User: The target is a DUF4426 domain-containing protein from Reinekea.

Target sequence: MTTLTRLGMLLLTAFISVTVTAEQKVEFEGHELHYIVLNTTEIPPQVAEQYDIVRSGKRAFINLAVLRQTDDGYGTPVSAEISAVQRSLIGQTLDIELAEIREGDAIYYIGTFPIINRETLWFDVTLSVPNGPDYEFSFPQQVWQE

Starting minibinder: QDELEFKYLLQTHGLSAAQMLKEAKSVVENGEENPDEKIEEIFKEYPGVSDEVKEKAKRYLKKLQ

Expert: The structures and the effects on binding discussed here all come from a model's predictions, with nothing measured in an assay.

User: What happens with tryptophan in place of the binder's Ser16, in its second helix?

Expert: It is predicted to improve binding. Serine only grazes the target's Glu42, Ile43 and Pro44, whereas tryptophan rests against them and reaches Leu38 too. The larger side chain probably helps by covering nonpolar surface that serine leaves open. This variant becomes the working design.

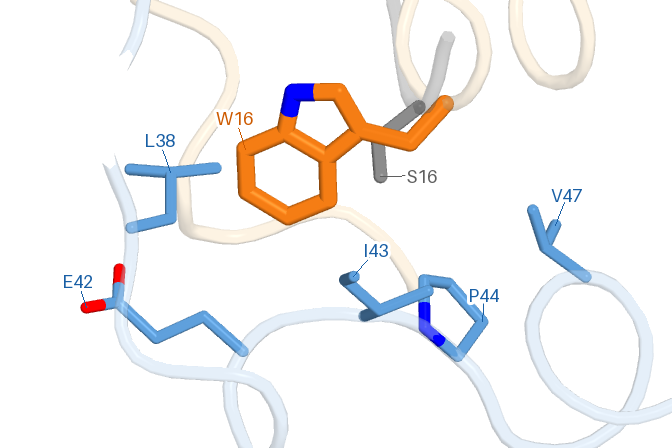
Tryptophan in place of Ser16 near the target's Leu38, Glu42, Ile43 and Pro44, with the old side chain gray, the new one orange and target residues blue. Dashes in these pictures mark polar contacts in a single prediction; a bond that most other predictions lack is treated as absent in the text.

User: And methionine in place of Glu5, in the first helix?

Expert: Predicted binding is much weaker. Glu5 lies against the target's Tyr74, and with methionine the model finds no reliable placement for the binder. A greasy side chain might seem a good partner for an aromatic ring, so that contact alone does not explain the loss. Glu5 stays.

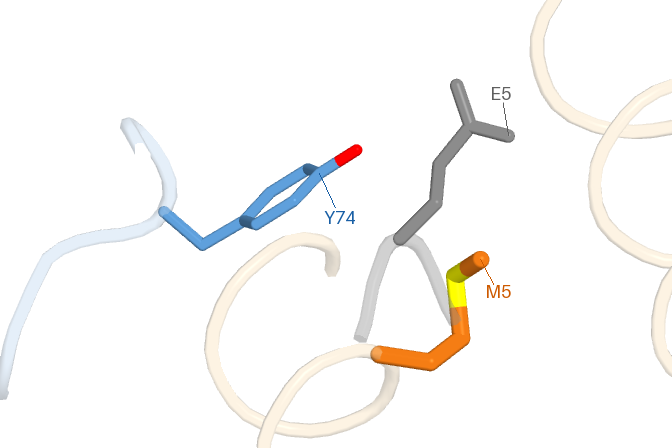
Methionine in place of Glu5 beside the target's Tyr74, with the variant laid onto the earlier design's pose.

User: What about alanine in place of Gly14, in the loop between those helices?

Expert: This is predicted to impair binding severely. Gly14 lightly brushes the target's Ile36, Asn63 and Tyr108, and the alanine variant has no dependable docking position. There may be no room for a methyl group, or the turn may need backbone angles that only glycine adopts easily. Glycine is kept.

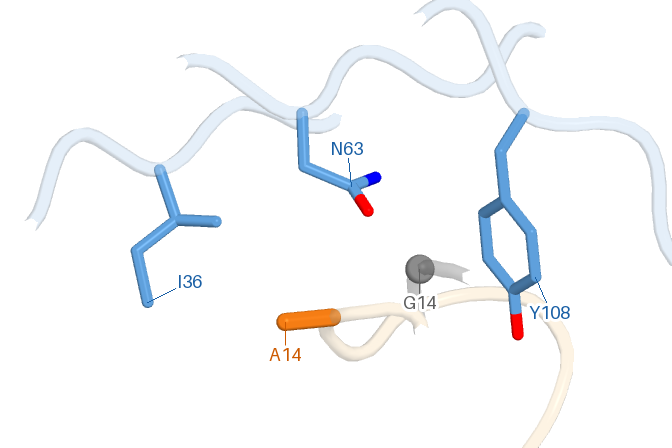
Alanine in place of Gly14, with the target's Ile36, Asn63 and Tyr108.

User: How does isoleucine in place of Leu10, in the first helix, fare?

Expert: Predicted binding is stronger. Both residues hydrogen-bond to the target's Tyr108 through their backbone, so the contacts offer no clear reason for the gain. Ile10 joins Trp16 in the working design.

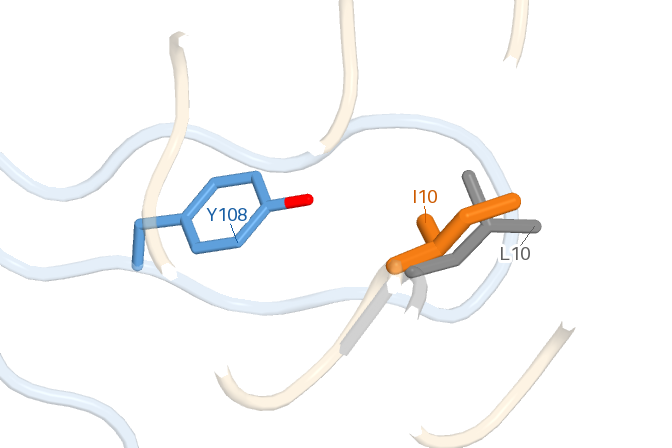
Isoleucine in place of Leu10, next to the target's Tyr108.

User: Suppose a trial combines tyrosine in place of Thr12 with tyrosine in place of Trp16?

Expert: The pair is predicted to impair binding greatly. In the working design, Thr12 in the first helix sits against the target's His34 and Leu67, and Trp16 now meets the target's Leu38 and Phe61. With both tyrosines, the model cannot place the binder with any certainty. A large ring may crowd threonine's spot, but the blame cannot be assigned to either substitution, and both are dropped.

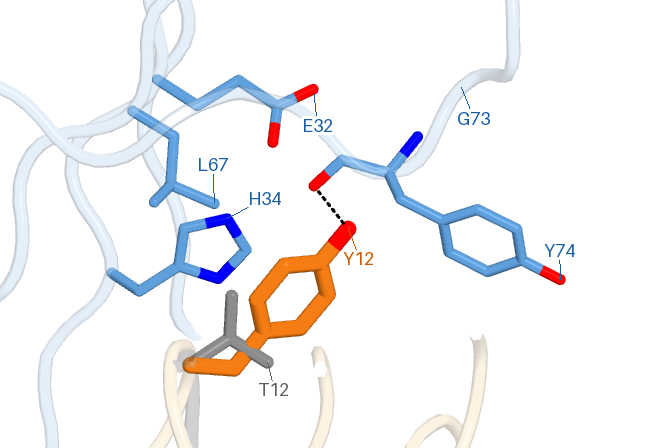
Tyrosine in place of Thr12, with the target's Glu32, His34, Leu67 and Tyr74.

User: What does valine in place of Leu4, early in the first helix, do?

Expert: It makes predicted binding weaker. Valine still touches the target's Tyr74, as leucine does. Being shorter and branched close to the backbone, it may fit the ring less well or suit the helix less. Leu4 remains.

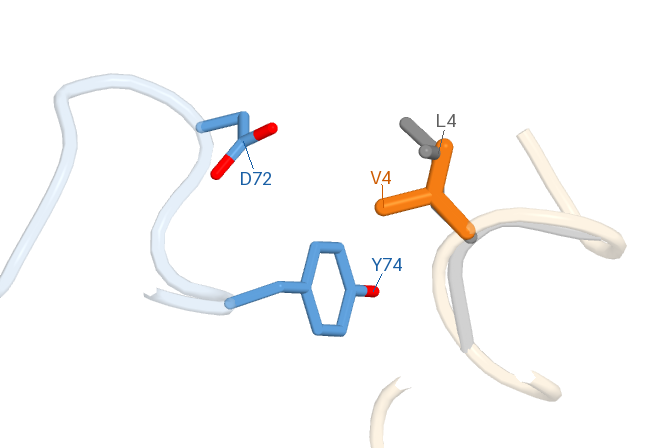
Valine in place of Leu4, near the target's Asp72 and Tyr74.

User: And serine in place of Glu5?

Expert: Serine is predicted to impair binding badly. Where glutamate leans on the target's Tyr74, the serine variant yields no trustworthy complex. Neither a long nonpolar side chain nor a small polar one stands in for glutamate, which suggests that its length and charge may matter together. The working design is unchanged.

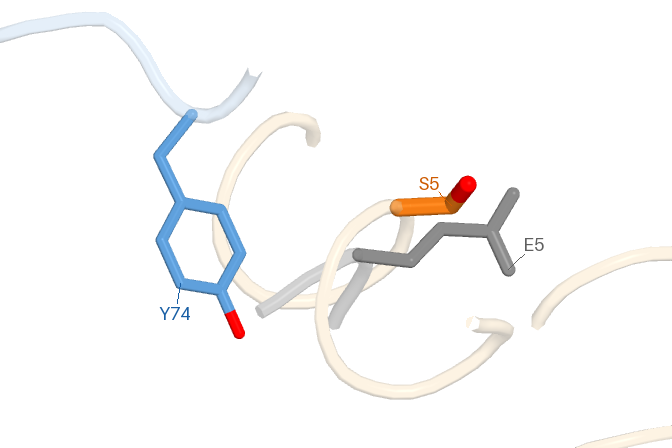
Serine in place of Glu5, beside the target's Tyr74.

User: What about tyrosine in place of Leu4?

Expert: Predicted binding is far weaker. Leucine rests on the target's Tyr74, but with tyrosine the model settles on no convincing arrangement. Aromatic rings can stack well, yet this one may be too bulky or rigid for the space beside that target loop. Leucine is retained.

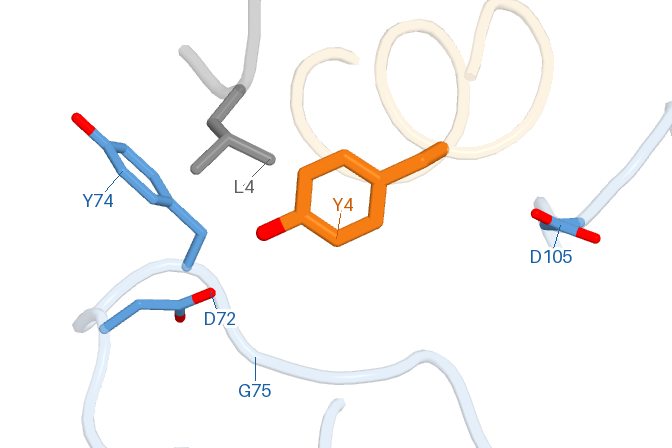
Tyrosine in place of Leu4 near the target's Asp72, Tyr74, Gly75 and Asp105, with the variant laid onto the earlier design's pose.

User: How about serine in place of Ala18, in the second helix?

Expert: Predicted binding is about the same. Alanine makes only glancing contact with the target's Tyr108, and serine adds a hydrogen bond to it. The hydroxyl presumably gives up bonds to water in exchange, leaving little net benefit. Ala18 stays.

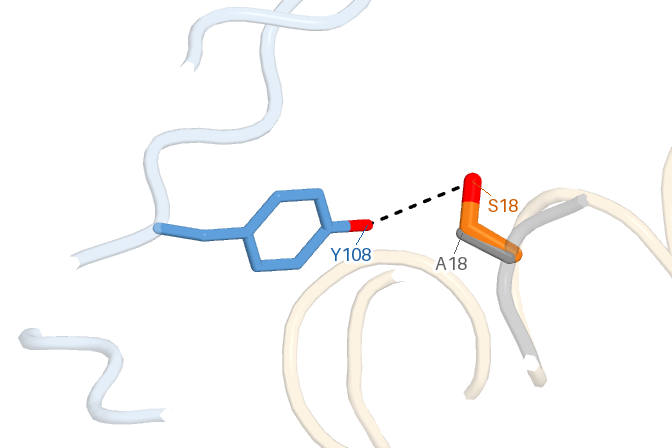
Serine in place of Ala18, next to the target's Tyr108.

User: What comes of isoleucine in place of Glu5 together with arginine in place of Gln11, both in the first helix?

Expert: Together they are predicted to impair binding sharply. Isoleucine keeps the contact with the target's Tyr74. Gln11 touches the target's Pro77 and Ala106, while arginine keeps Pro77, hydrogen-bonds to the backbone of Gly75 and forms a salt bridge with Asp105. However, the binder's Tyr8 loses its hydrogen bond to the target's Glu32. The earlier results make removing Glu5 the likelier cause, though this trial cannot separate the two. Neither is adopted.

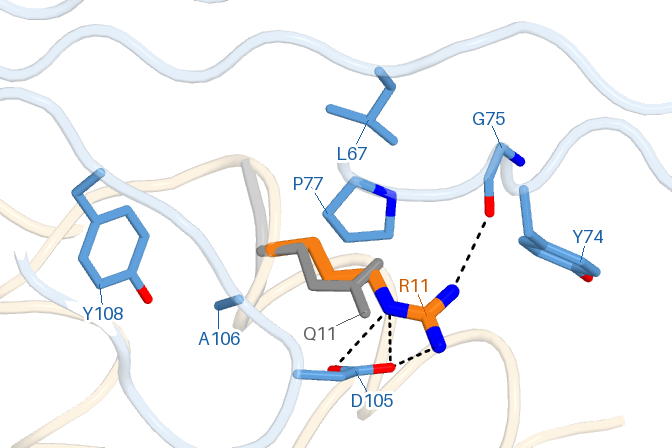
Arginine in place of Gln11, with the target's Gly75, Pro77, Asp105 and Ala106.

User: And methionine in place of Leu15, in the second helix, with phenylalanine in place of Tyr46, in a later loop?

Expert: The pair leaves predicted binding essentially unchanged. Leu15 nestles among the target's Tyr51, Tyr108 and Ile110, and its backbone hydrogen-bonds to Asn63. Methionine trades Ile110 for Phe61 and keeps the rest. Phenylalanine meets the target's Pro44 and Val47 just as tyrosine does. Both substitutions seem to preserve the nonpolar fit, and neither is carried forward.

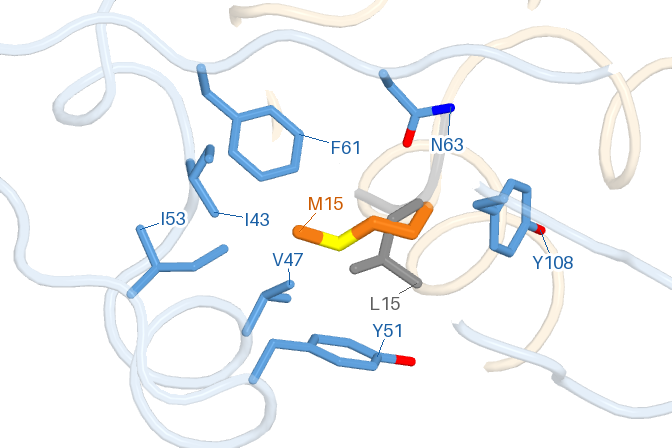
Methionine in place of Leu15, among the target's Tyr51, Phe61, Asn63 and Tyr108.

User: What happens with glutamate in place of Leu4?

Expert: There is no clear change in predicted binding. Like leucine, glutamate lies against the target's Tyr74, although it brings a negative charge close to the target's Asp72. Given the valine and tyrosine results, this position may depend more on a flexible, medium-length side chain than on hydrophobicity. Leu4 stays.

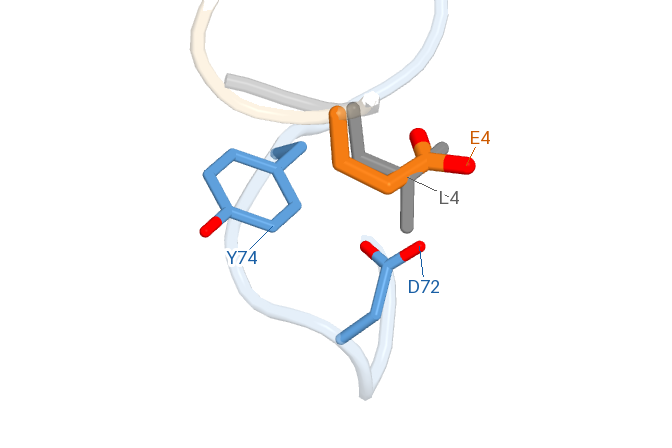
Glutamate in place of Leu4, near the target's Asp72 and Tyr74.

User: What about arginine in place of Gln11 with leucine in place of Trp16?

Expert: This combination is predicted to improve binding. Arginine again gives up glutamine's contact with the target's Ala106, keeps Pro77, and bonds to Asp105 and the Gly75 backbone. The binder's Lys7 loses its own salt bridge to Asp105. Leucine keeps tryptophan's contact with the target's Phe61 and exchanges Leu38 for Ile43.

Nearby, the binder's Gly14 gains a backbone hydrogen bond to the target's Tyr108, and Ala18 settles against the target's Glu103 and Tyr108. The binder may be seating more snugly, but neither substitution can claim the credit alone. Both enter the working design, alongside Ile10.

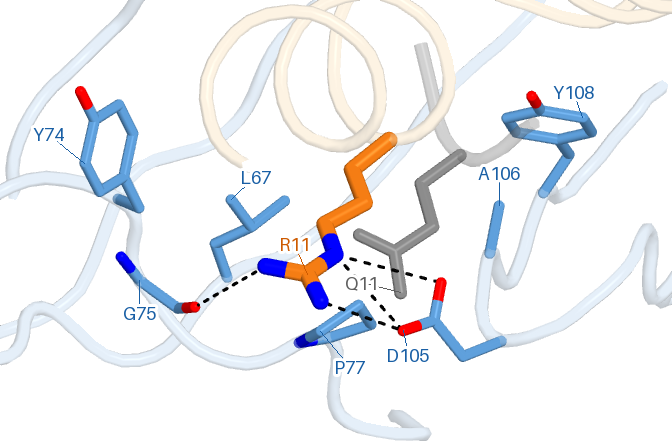
Arginine in place of Gln11, shown with the target's Gly75, Pro77, Asp105 and Tyr108.

User: How does tyrosine in place of Asp51, in the binder's fourth helix, fare?

Expert: Predicted binding holds about level. Neither residue makes a lasting contact with the target, so the ring apparently has nothing to grip. Asp51 is kept.

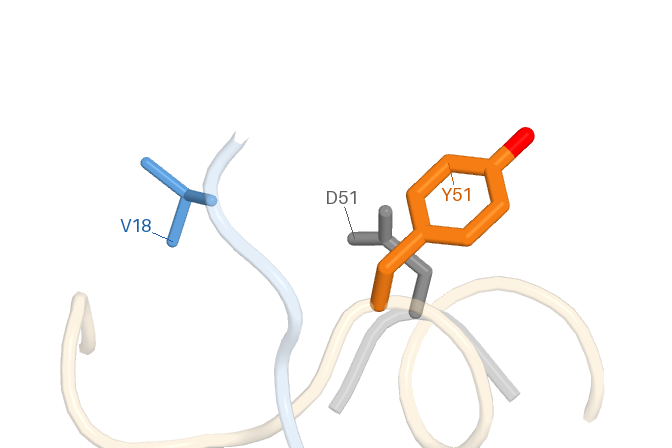
Tyrosine in place of the binder's Asp51, with the target's Val18.

User: And tyrosine in place of Leu16?

Expert: It is predicted to impair binding. Leucine touches the target's Ile43 and Phe61, while tyrosine lies across Leu38, Glu42, Ile43 and Pro44. The binder's Leu15 picks up Phe61, but its Ala18 loses contact with the target's Glu103, and its Gln19 loses hydrogen bonds to the target's Tyr51 and Glu103. Size alone is an unlikely explanation, since tryptophan does well earlier. Tyrosine's particular fit may shift the second helix at its neighbors' expense. Leu16 remains.

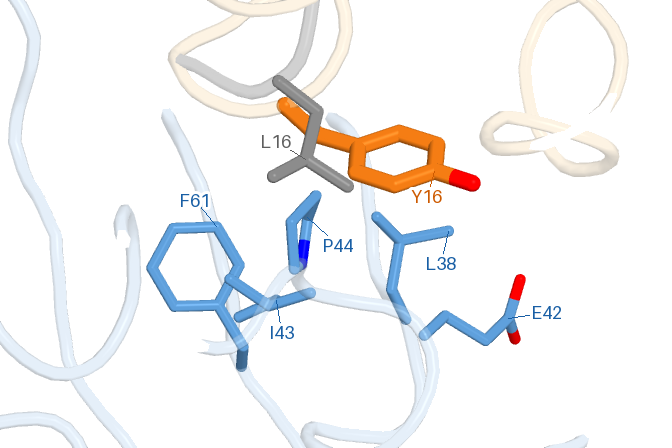
Tyrosine in place of Leu16, with the target's Leu38, Glu42, Ile43, Pro44 and Phe61.

User: What does proline in place of Ala18 do?

Expert: Predicted binding becomes much weaker. Proline keeps alanine's contacts with the target's Glu103 and Tyr108, but the binder's Gly48, in a loop, loses its backbone hydrogen bond to the target's Glu42. Proline lacks the amide hydrogen used in helical bonding, so it may distort the second helix and disturb more distant contacts. Alanine is retained.

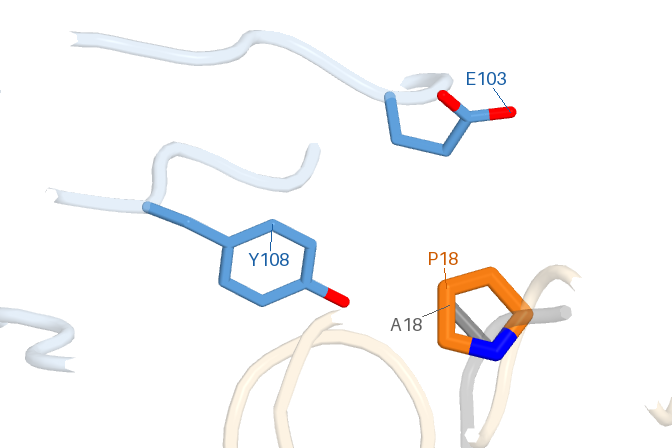
Proline in place of Ala18, beside the target's Glu103 and Tyr108.

User: What about lysine in place of the binder's Asp51?

Expert: Reversing the charge makes little difference to predicted binding. Lysine, like aspartate and tyrosine, has no persistent partner on the target, which suggests the position lies outside the interface. The working design stands.

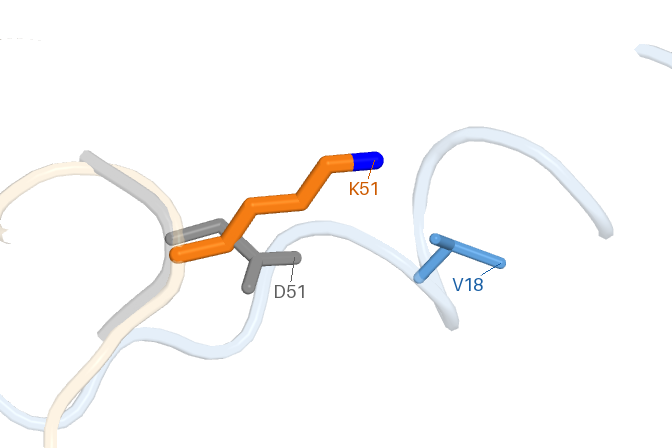
Lysine in place of the binder's Asp51, with the target's Val18.

User: And glutamine in place of Leu15 together with leucine in place of Ala18?

Expert: These are predicted to impair binding by a wide margin. Glutamine loses leucine's contacts with the target's Tyr108 and Ile110 and the backbone bond to Asn63. It instead lies by the target's Val47 and Gln50 and hydrogen-bonds to Tyr51 and Glu103. Leucine at position 18 holds no stable contact, whereas alanine touches the target's Glu103 and Tyr108.

The binder's Ile10 and Gly14 also lose their backbone bonds to Tyr108, and its Thr12 leaves the target's Leu67. New contacts from the binder's Arg11, His13 and Gln19 apparently fail to compensate. A polar group in a nonpolar site, extra bulk at position 18, or both could be displacing the binder. Neither substitution is kept.

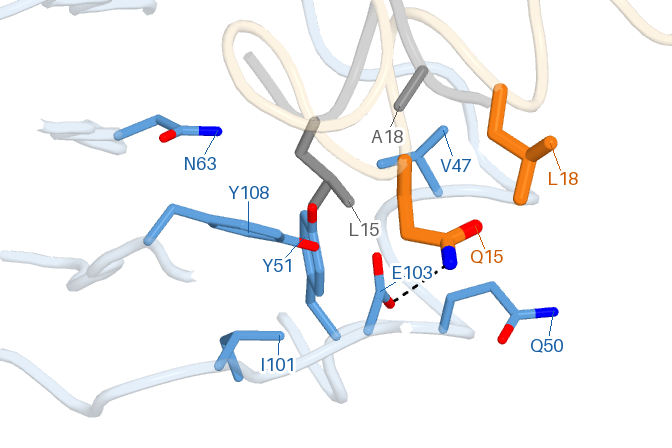
Glutamine in place of Leu15 and leucine in place of Ala18, with the target's Val47, Gln50, Tyr51, Asn63, Glu103 and Tyr108.

User: What happens with valine in place of Ile10?

Expert: Predicted binding is roughly unchanged. The backbone hydrogen bond to the target's Tyr108 persists, though the binder's Ala18 slips away from the target's Glu103. Valine and isoleucine both branch next to the backbone, unlike leucine, so that shape may be what suits this position. Ile10 stays.

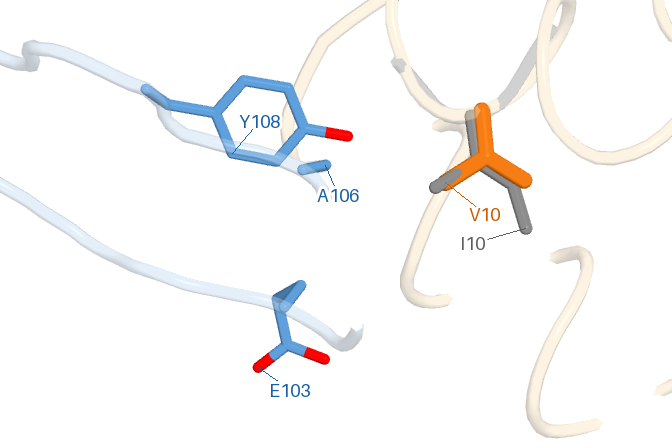
Valine in place of Ile10, near the target's Glu103, Ala106 and Tyr108.

User: Which design comes out best overall?

Expert: It is the one with isoleucine in place of Leu10, arginine in place of Gln11 and leucine in place of Ser16. Its predicted binding is far stronger than the starting design's, and the model is confident about its interface.

Final sequence: QDELEFKYLIRTHGLLAAQMLKEAKSVVENGEENPDEKIEEIFKEYPGVSDEVKEKAKRYLKKLQ

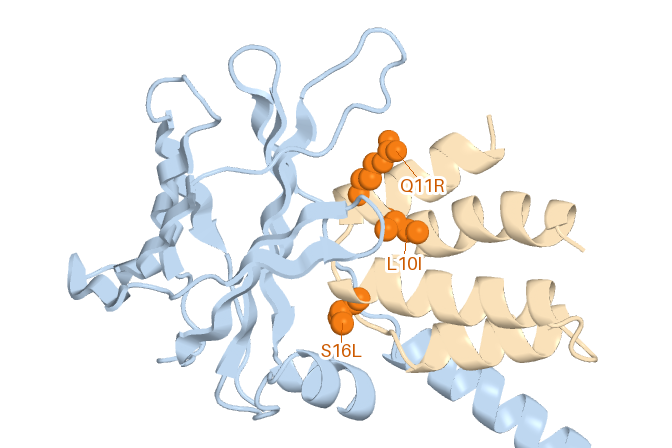
The whole final complex, with the target pale blue, the binder pale orange and the side chains that differ from the start as orange spheres.

User: So what does this target want from a binder?

Expert: The predictions favor a close fit of the binder's first two helices and their connecting turn around the target's Tyr108. That means glycine at position 14 and isoleucine or valine at 10, both bonding through the backbone, and a small residue such as alanine or serine at 18. Position 15 suits a nonpolar side chain, leucine or probably methionine, against the target's Tyr51 and Tyr108. At 16, the favored design has leucine against the target's Ile43 and Phe61, paired with Arg11 reaching the target's Gly75 and Asp105.

Beside the target's Tyr74, the predictions favor glutamate at binder position 5 and leucine or glutamate at 4. The best design also keeps Tyr8 bonded to the target's Glu32, Thr12 against the target's His34 and Leu67, and Gln19 and Lys22 engaging the target's Glu103, though none of these is varied alone.

The predictions argue against replacing Glu5 or Gly14, and against valine or tyrosine at 4, tyrosine at 16 and proline at 18. Tyrosine at 12, glutamine at 15 and leucine at 18 are also suspect, but appear only in pairs. Binder position 51 seems to offer little either way, and a new contact is no guarantee of stronger predicted binding, especially when it displaces existing ones.